Mutations in an antibody Fv designed against the VdtA carrier domain

Target, the carrier domain of the non-reducing polyketide synthase VdtA from Byssochlamys spectabilis: SGTLTEALRIICEQSGVPLAELTDDATFANIGVDSLLALTITSAFVEELDLDVDSSLFMDYPTVADLKRFFDKIN

Starting template, with heavy (HC) and light (LC) chains each numbered sequentially: VH: QVQLVQSGAEVKKPGASVKVSCKAFGYTFTRYLIHWVRQAPGQGLEWVGWIVPNHGRTRYAQKFQGRVTMTRDTSISTAYMELSRLRSDDTAVYYCARTEYYDQWALASWGQGTMVTVSS VL: DIQMTQSPSSVSASVGDRVTIACQASQYIDKYLNWYQQRPGKAPQLLIYAASTLQSGVPSRFSGSGSGTDFTLTINSLQPEDFATYYCQQNAKSPLTFGGGTKLEIK

Predicted complex (target, then binder):
Amino acid sequence: SGTLTEALRIICEQSGVPLAELTDDATFANIGVDSLLALTITSAFVEELDLDVDSSLFMDYPTVADLKRFFDKIN
Amino acid sequence: QVQLVQSGAEVKKPGASVKVSCKAFGYTFTRYLIHWVRQAPGQGLEWVGWIVPNHGRTRYAQKFQGRVTMTRDTSISTAYMELSRLRSDDTAVYYCARTEYYDQWALASWGQGTMVTVSS
Amino acid sequence: DIQMTQSPSSVSASVGDRVTIACQASQYIDKYLNWYQQRPGKAPQLLIYAASTLQSGVPSRFSGSGSGTDFTLTINSLQPEDFATYYCQQNAKSPLTFGGGTKLEIK
Repeated sequence: SGTLTEALRIICEQSGVPLAELTDDATFANIGVDSLLALTITSAFVEELDLDVDSSLFMDYPTVADLKRFFDKIN
Repeated sequence: QVQLVQSGAEVKKPGASVKVSCKAFGYTFTRYLIHWVRQAPGQGLEWVGWIVPNHGRTRYAQKFQGRVTMTRDTSISTAYMELSRLRSDDTAVYYCARTEYYDQWALASWGQGTMVTVSS
Repeated sequence: DIQMTQSPSSVSASVGDRVTIACQASQYIDKYLNWYQQRPGKAPQLLIYAASTLQSGVPSRFSGSGSGTDFTLTINSLQPEDFATYYCQQNAKSPLTFGGGTKLEIK
């Protein structure tokens, strides 16, 4: 979806990881999303994408596949 | 309109350091990575590294690890690349570049380049 | 690191010709392949991203194709302003890597 595409872009721009490395089995921990980066990214999700999330999102959805399922649910 | 304006040419002796600046205009500086790419005279393009301006996280190509430092000052929308212990084979044009907003990771906007010449 | 091999290293062609430039990746990169044009004395400019998508403002005579490891940039009906060096670049895996370039000379 368009919202998922923008969310992945934000993750790439804030983590420095190219989109190709965001494979379904990739974990956000391995991508380098620590607690500070998680706050930065989820704040951007709230501000730019009007999502109701906080920094616990990446604990609740630790892989890219998990995050894709989150976006499927709210679609 | 997105614009990246770099500092002027530098001439340095071997062993010295150089710091190149890249000032961003026309967009929200903290939302996009800044990449640095260099090009030796008559040669191809070589990626040096990137910086995430929002929090200063960096990644450097392995050949530059330990000699390059990338920083930024968000209050003036400016990124910096400092290269130390310069050698003659560091002679190159150094470019800063920014990625596309919503698409694949492609370097859509480039600074004009900064020539760094290292000679004895 | 993913090595990017361009061929030919240079090509001479006439205005109006169709020119193709090849780029090969040392590993599978799907369609994470970009093309740049660099005119003498200027910074590179993005032409094509995601193997085949034209950047805004790029003339339709430019096209890209391929996926996996083998990619092609095509210029249909070459114009005098197309005299430049062309680079491919992969963004499938860090570090970002560029091809060695192809210099296009207009006869």

All structures and binding outcomes described here were predicted by computation, not measured.

Trial 1. HC V52I/N54R/H55N/T99L was predicted to impair binding severely. In the template, HC V52 rested against target Q14, HC N54 and H55 hydrogen-bonded to that residue, and HC T99 hydrogen-bonded to target E13. The variant could not be placed reliably. Leucine lacks the threonine hydroxyl, so a lost bond to target E13 was one possible cause, but the four effects could not be separated.

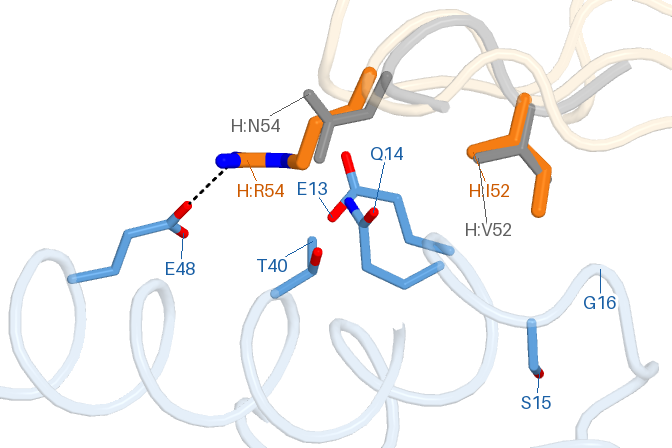
HC N54R and V52I near target E13, Q14, S15 and G16, with old side chains in gray, new ones in orange and target residues in blue. In every panel, a dashed line is a polar contact in that particular model; the discussion ignores those that don't recur across predictions.

Trial 2. LC A92R was expected to reduce affinity. The alanine, in CDR-L3, only grazed target P18, A20 and E21. Although arginine could in principle pair with the nearby glutamate, no dependable binding geometry emerged, and the contacts did not explain the decline.

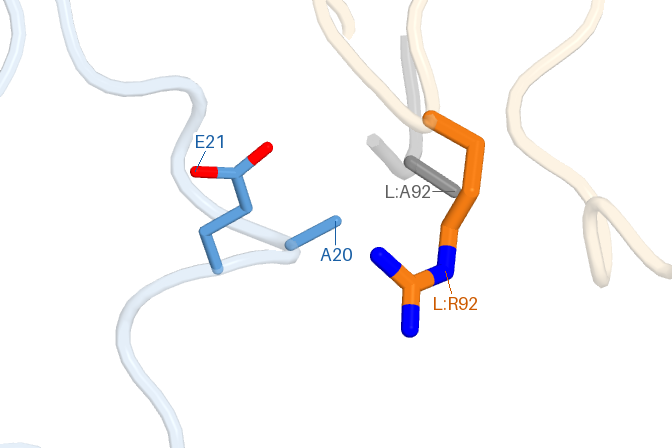
LC A92R beside target A20 and E21.

Trial 3. HC T99N was predicted to be very harmful. It replaced the CDR-H3 threonine that hydrogen-bonded to target E13, and left the structure of the complex uncertain. Asparagine can also form hydrogen bonds, which suggested that this position depended on the size and hydroxyl placement of threonine as well as its polarity.

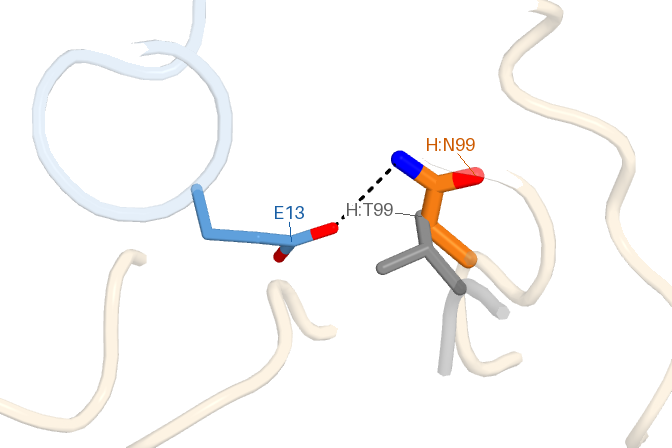
HC T99N with target E13.

Trial 4. HC Q104W was expected to reduce affinity sharply. This CDR-H3 glutamine made only marginal contact with target L19. Tryptophan offered more nonpolar surface toward that leucine, but the variant had no well-defined placement. The large ring may have been incompatible with the available space or the shape of the loop.

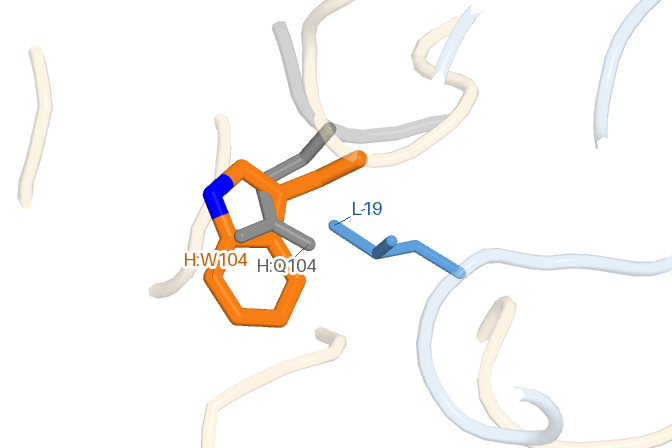
HC Q104W, overlaid on the template's pose, with target L19.

Trial 5. LC N91R was predicted to impair binding greatly. The CDR-L3 asparagine lightly touched target P18 and A20, and the contacts of its replacement could not be established. With little direct interaction to lose, the likelier difficulty was fitting a long, charged side chain beside a nonpolar stretch of the target.

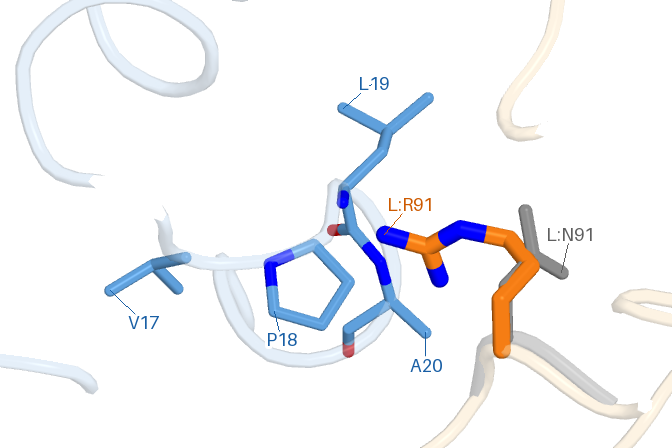
LC N91R, overlaid on the template's pose, with target V17, P18, L19 and A20.

Trial 6. HC L33H was predicted to be strongly harmful, leaving the starting design as the template. The CDR-H1 leucine lay against target E13 and G16, and its backbone hydrogen-bonded to E13. The variant gave no trustworthy complex. Glycine leaves the target backbone open to close packing, for which a polar, flat histidine was probably less suited than leucine.

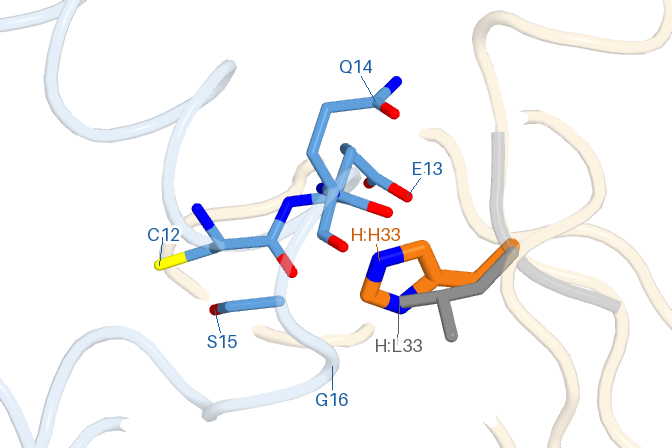
HC L33H, overlaid on the template's pose, with target residues C12 to G16.

Trial 7. HC T30L/V52I/H55N with LC A92R was predicted to improve binding, and the variant became the template. In CDR-H2, HC I52 extended the valine's packing from target Q14 to S15 and G16, plausibly by filling space with its extra carbon. HC N55 kept the hydrogen bond to the target Q14 backbone but lacked the histidine's contact with L37. HC L30 gave up a backbone hydrogen bond to target Q14 and only brushed E13, while LC R92 sat loosely near target P18, A20, E21 and T23. Elsewhere, HC Y102 gained packing against target T5 and a hydrogen bond to E6, and HC R31 gained a backbone hydrogen bond to target R9 while losing its packing against E48. Hydrogen bonds from HC L33 to target E13 and from HC R57 to target G32 also disappeared. No single mutation could be credited, and LC A92R had been unfavorable alone.

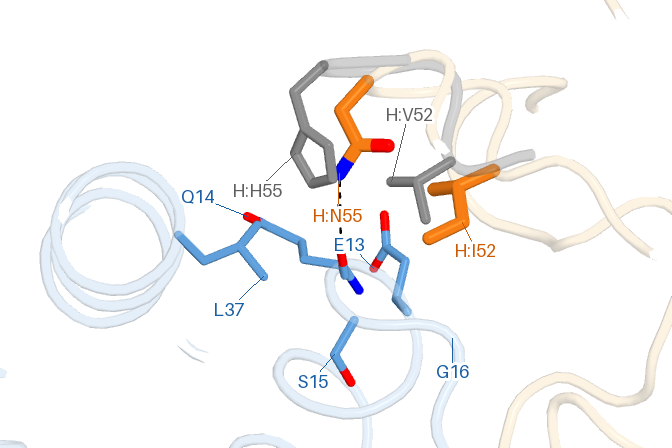
HC V52I and H55N with target E13, Q14, S15, G16 and L37.

Trial 8. HC N54R was expected to enhance affinity and was carried into the template. After the preceding changes, the CDR-H2 asparagine made only faint contact with target E13 and Q14. Arginine formed a salt bridge with target E13 and packed along Q14. Its reach and positive charge apparently suited this acidic site well enough to outweigh a lost backbone hydrogen bond from HC Y101 to target R9. Three mutations from trial 1 had now been accepted, pointing to HC T99L as the likely liability there, although the backgrounds differed.

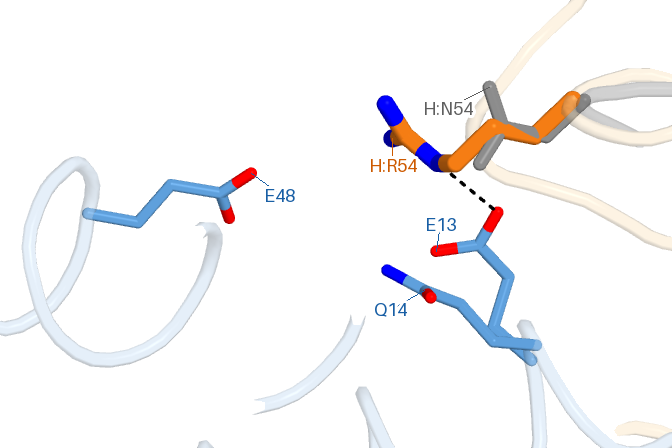
HC N54R with target E13, Q14 and E48.

Trial 9. HC I52L/R54P/R57L/Y101G was predicted to impair binding drastically. In the template, HC I52 covered target Q14 to G16, HC R54 and R57 formed salt bridges with target E13 and D34, respectively, and HC Y101 both packed against and hydrogen-bonded to target E6 and R9. The new interface could not be modelled with confidence. Removing two charges and an aromatic ring probably cost several interactions, and proline and glycine may also have disturbed the loops.

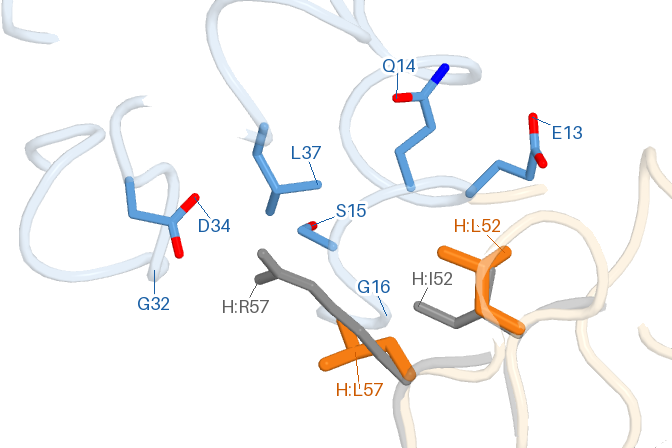
HC I52L and R57L, overlaid on the template's pose, with target E13 to G16, G32, D34 and L37.

Trial 10. HC Y102W/W105I with LC N91L/R92L was expected to reduce affinity greatly. HC Y102 had contacted target T5, E6 and R9, with a hydrogen bond to E6, while HC W105 had bonded to the target G16 backbone and covered V17 and P18. LC R92 had come to rest against target A20, and LC N91 remained peripheral. No reliable arrangement was found for the variant. Isoleucine has neither the broad face nor the ring NH of tryptophan, making HC W105I a plausible but unisolated cause.

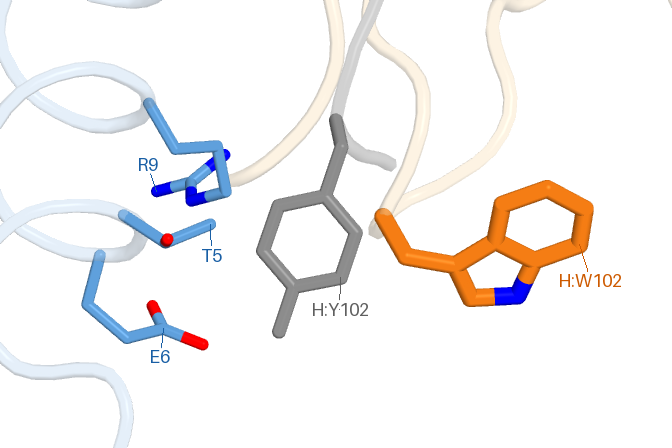
HC Y102W, overlaid on the template's pose, with target T5, E6 and R9.

Trial 11. LC R92I was predicted to be highly harmful. The arginine had packed against target A20, whereas the position of the isoleucine variant on the target was uncertain. That modest contact did not explain so large an effect. A branched side chain may have fitted CDR-L3 poorly, and trial 2 showed that arginine itself was not favorable in every background.

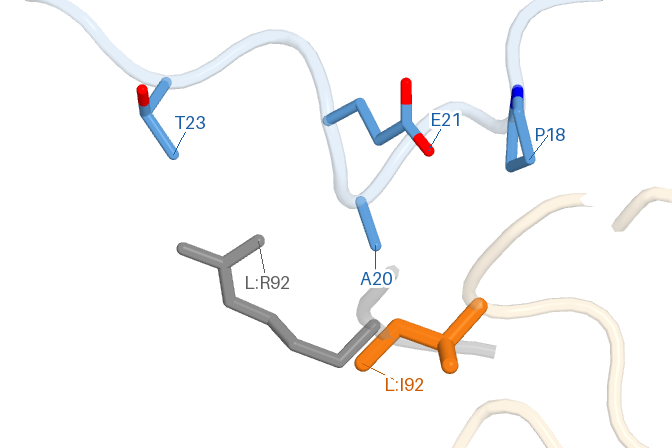
LC R92I with target P18, A20, E21 and T23.

Trial 12. HC N55Y was predicted to impair binding severely. The asparagine had hydrogen-bonded to the backbone of target Q14, as had the original histidine. The variant's contacts remained unresolved, but tyrosine carries its polar group much farther out and may have been too long to preserve that bond.

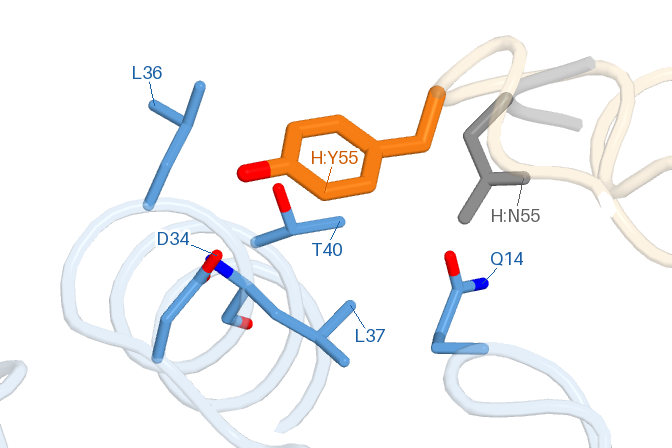
HC N55Y with target Q14, D34, L36, L37 and T40.

Trial 13. HC Q104R was expected to reduce affinity steeply. In this template the glutamine lay against target C12 and E13. Despite the neighboring acid, arginine yielded no convincing complex. Repulsion from target R9 was possible, but the similar result with tryptophan in trial 4 suggested limited tolerance for larger side chains.

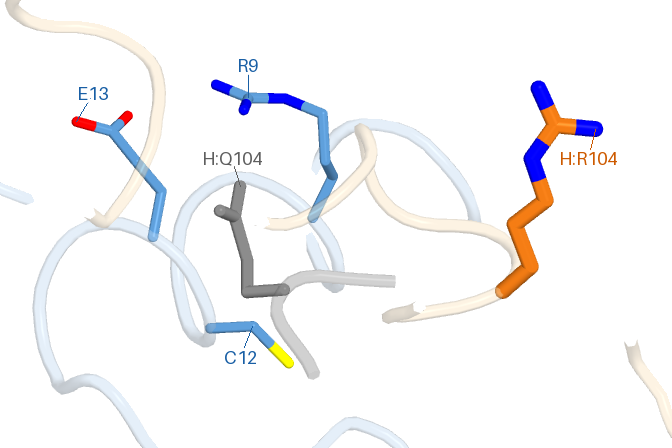
HC Q104R, overlaid on the template's pose, with target R9, C12 and E13.

Trial 14. HC L30T/R31E/R57S/Y102L was predicted to be very harmful. HC L30 had made little contact, but HC R31 and R57 had formed salt bridges with target E48 and D34, respectively, and HC Y102 had hydrogen-bonded to target E6. The variant's binding mode was indeterminate. Although glutamate removed the like-charge pairing of HC R31 with target R9, any benefit was probably outweighed by repulsion from target E48 or by the other lost interactions.

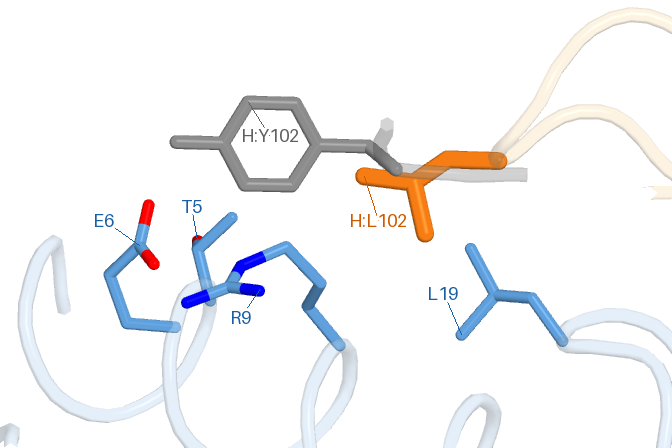
HC Y102L with target T5, E6, R9 and L19.

Trial 15. HC L30T/Y101P/Q104L with LC K93I was predicted to impair binding greatly. HC L30 and LC K93 scarcely reached the target, whereas HC Y101 engaged target E6 and R9, and HC Q104 met target C12 and E13. New contacts could not be assigned. The CDR-H3 changes were the likelier causes, particularly because proline removes the tyrosine's ring and hydroxyl and constrains the backbone, but neither was tested alone.

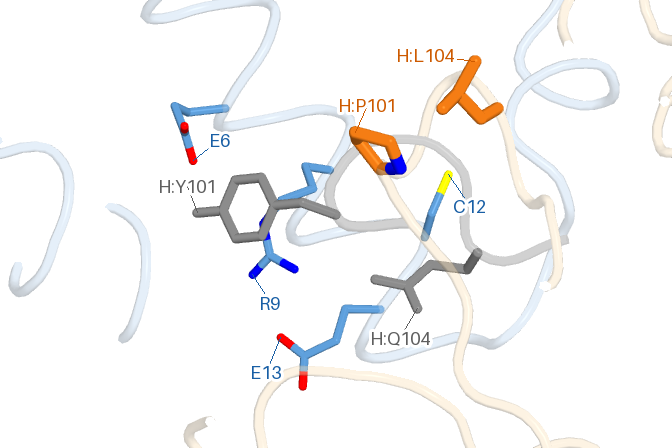
HC Q104L and Y101P, overlaid on the template's pose, with target E6, R9, C12 and E13.

The best design was the template from trial 8, carrying HC T30L/V52I/N54R/H55N and LC A92R. Its interface was modelled with confidence, and it was predicted to bind far better than the starting design.

Final sequence: VH: QVQLVQSGAEVKKPGASVKVSCKAFGYTFLRYLIHWVRQAPGQGLEWVGWIIPRNGRTRYAQKFQGRVTMTRDTSISTAYMELSRLRSDDTAVYYCARTEYYDQWALASWGQGTMVTVSS VL: DIQMTQSPSSVSASVGDRVTIACQASQYIDKYLNWYQQRPGKAPQLLIYAASTLQSGVPSRFSGSGSGTDFTLTINSLQPEDFATYYCQQNRKSPLTFGGGTKLEIK

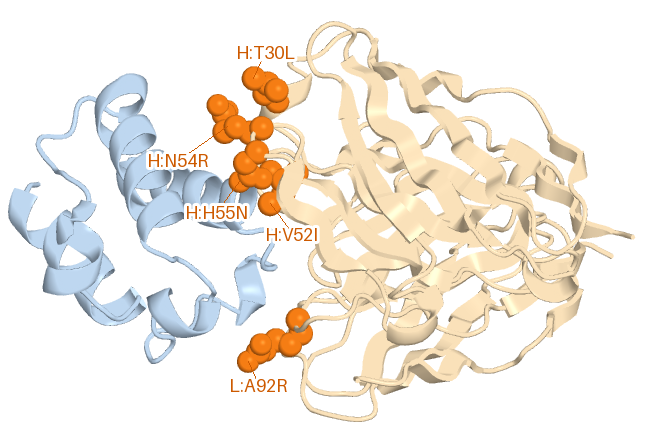
The whole final complex, with the target in pale blue, the binder in pale orange and side chains that differ from the start as orange spheres.

Overall, the predictions favored a close fit around target E13 to P18. Aliphatic HC L33 and I52 supplied packing, while tryptophans HC W50 and W105 combined packing with hydrogen bonds to the target G16 backbone. Small or medium polar side chains were preferred at HC T99, N55 and Q104. Arginines at HC 31, 54 and 57 paired with target E48, E13 and D34, respectively, and HC N54R was the only gain traced to a single mutation. Tyrosines at HC 101 and 102 provided aromatic packing and hydrogen bonds along the target helix bearing E6 and R9. The light chain added contacts from LC Y32 and R92 to target A20 and from the LC S94 backbone to target E21, with the value of LC R92 depending on context.

The predictions disfavored bulky replacements at HC 55, HC 104 and LC 91, histidine at HC 33, asparagine at HC 99 and isoleucine at LC 92. They also weighed against combinations that removed the salt-bridging arginines or the CDR-H3 aromatic residues. Although the target surface was acidic, a lone mutation to arginine was predicted to help only where it formed a defined salt bridge.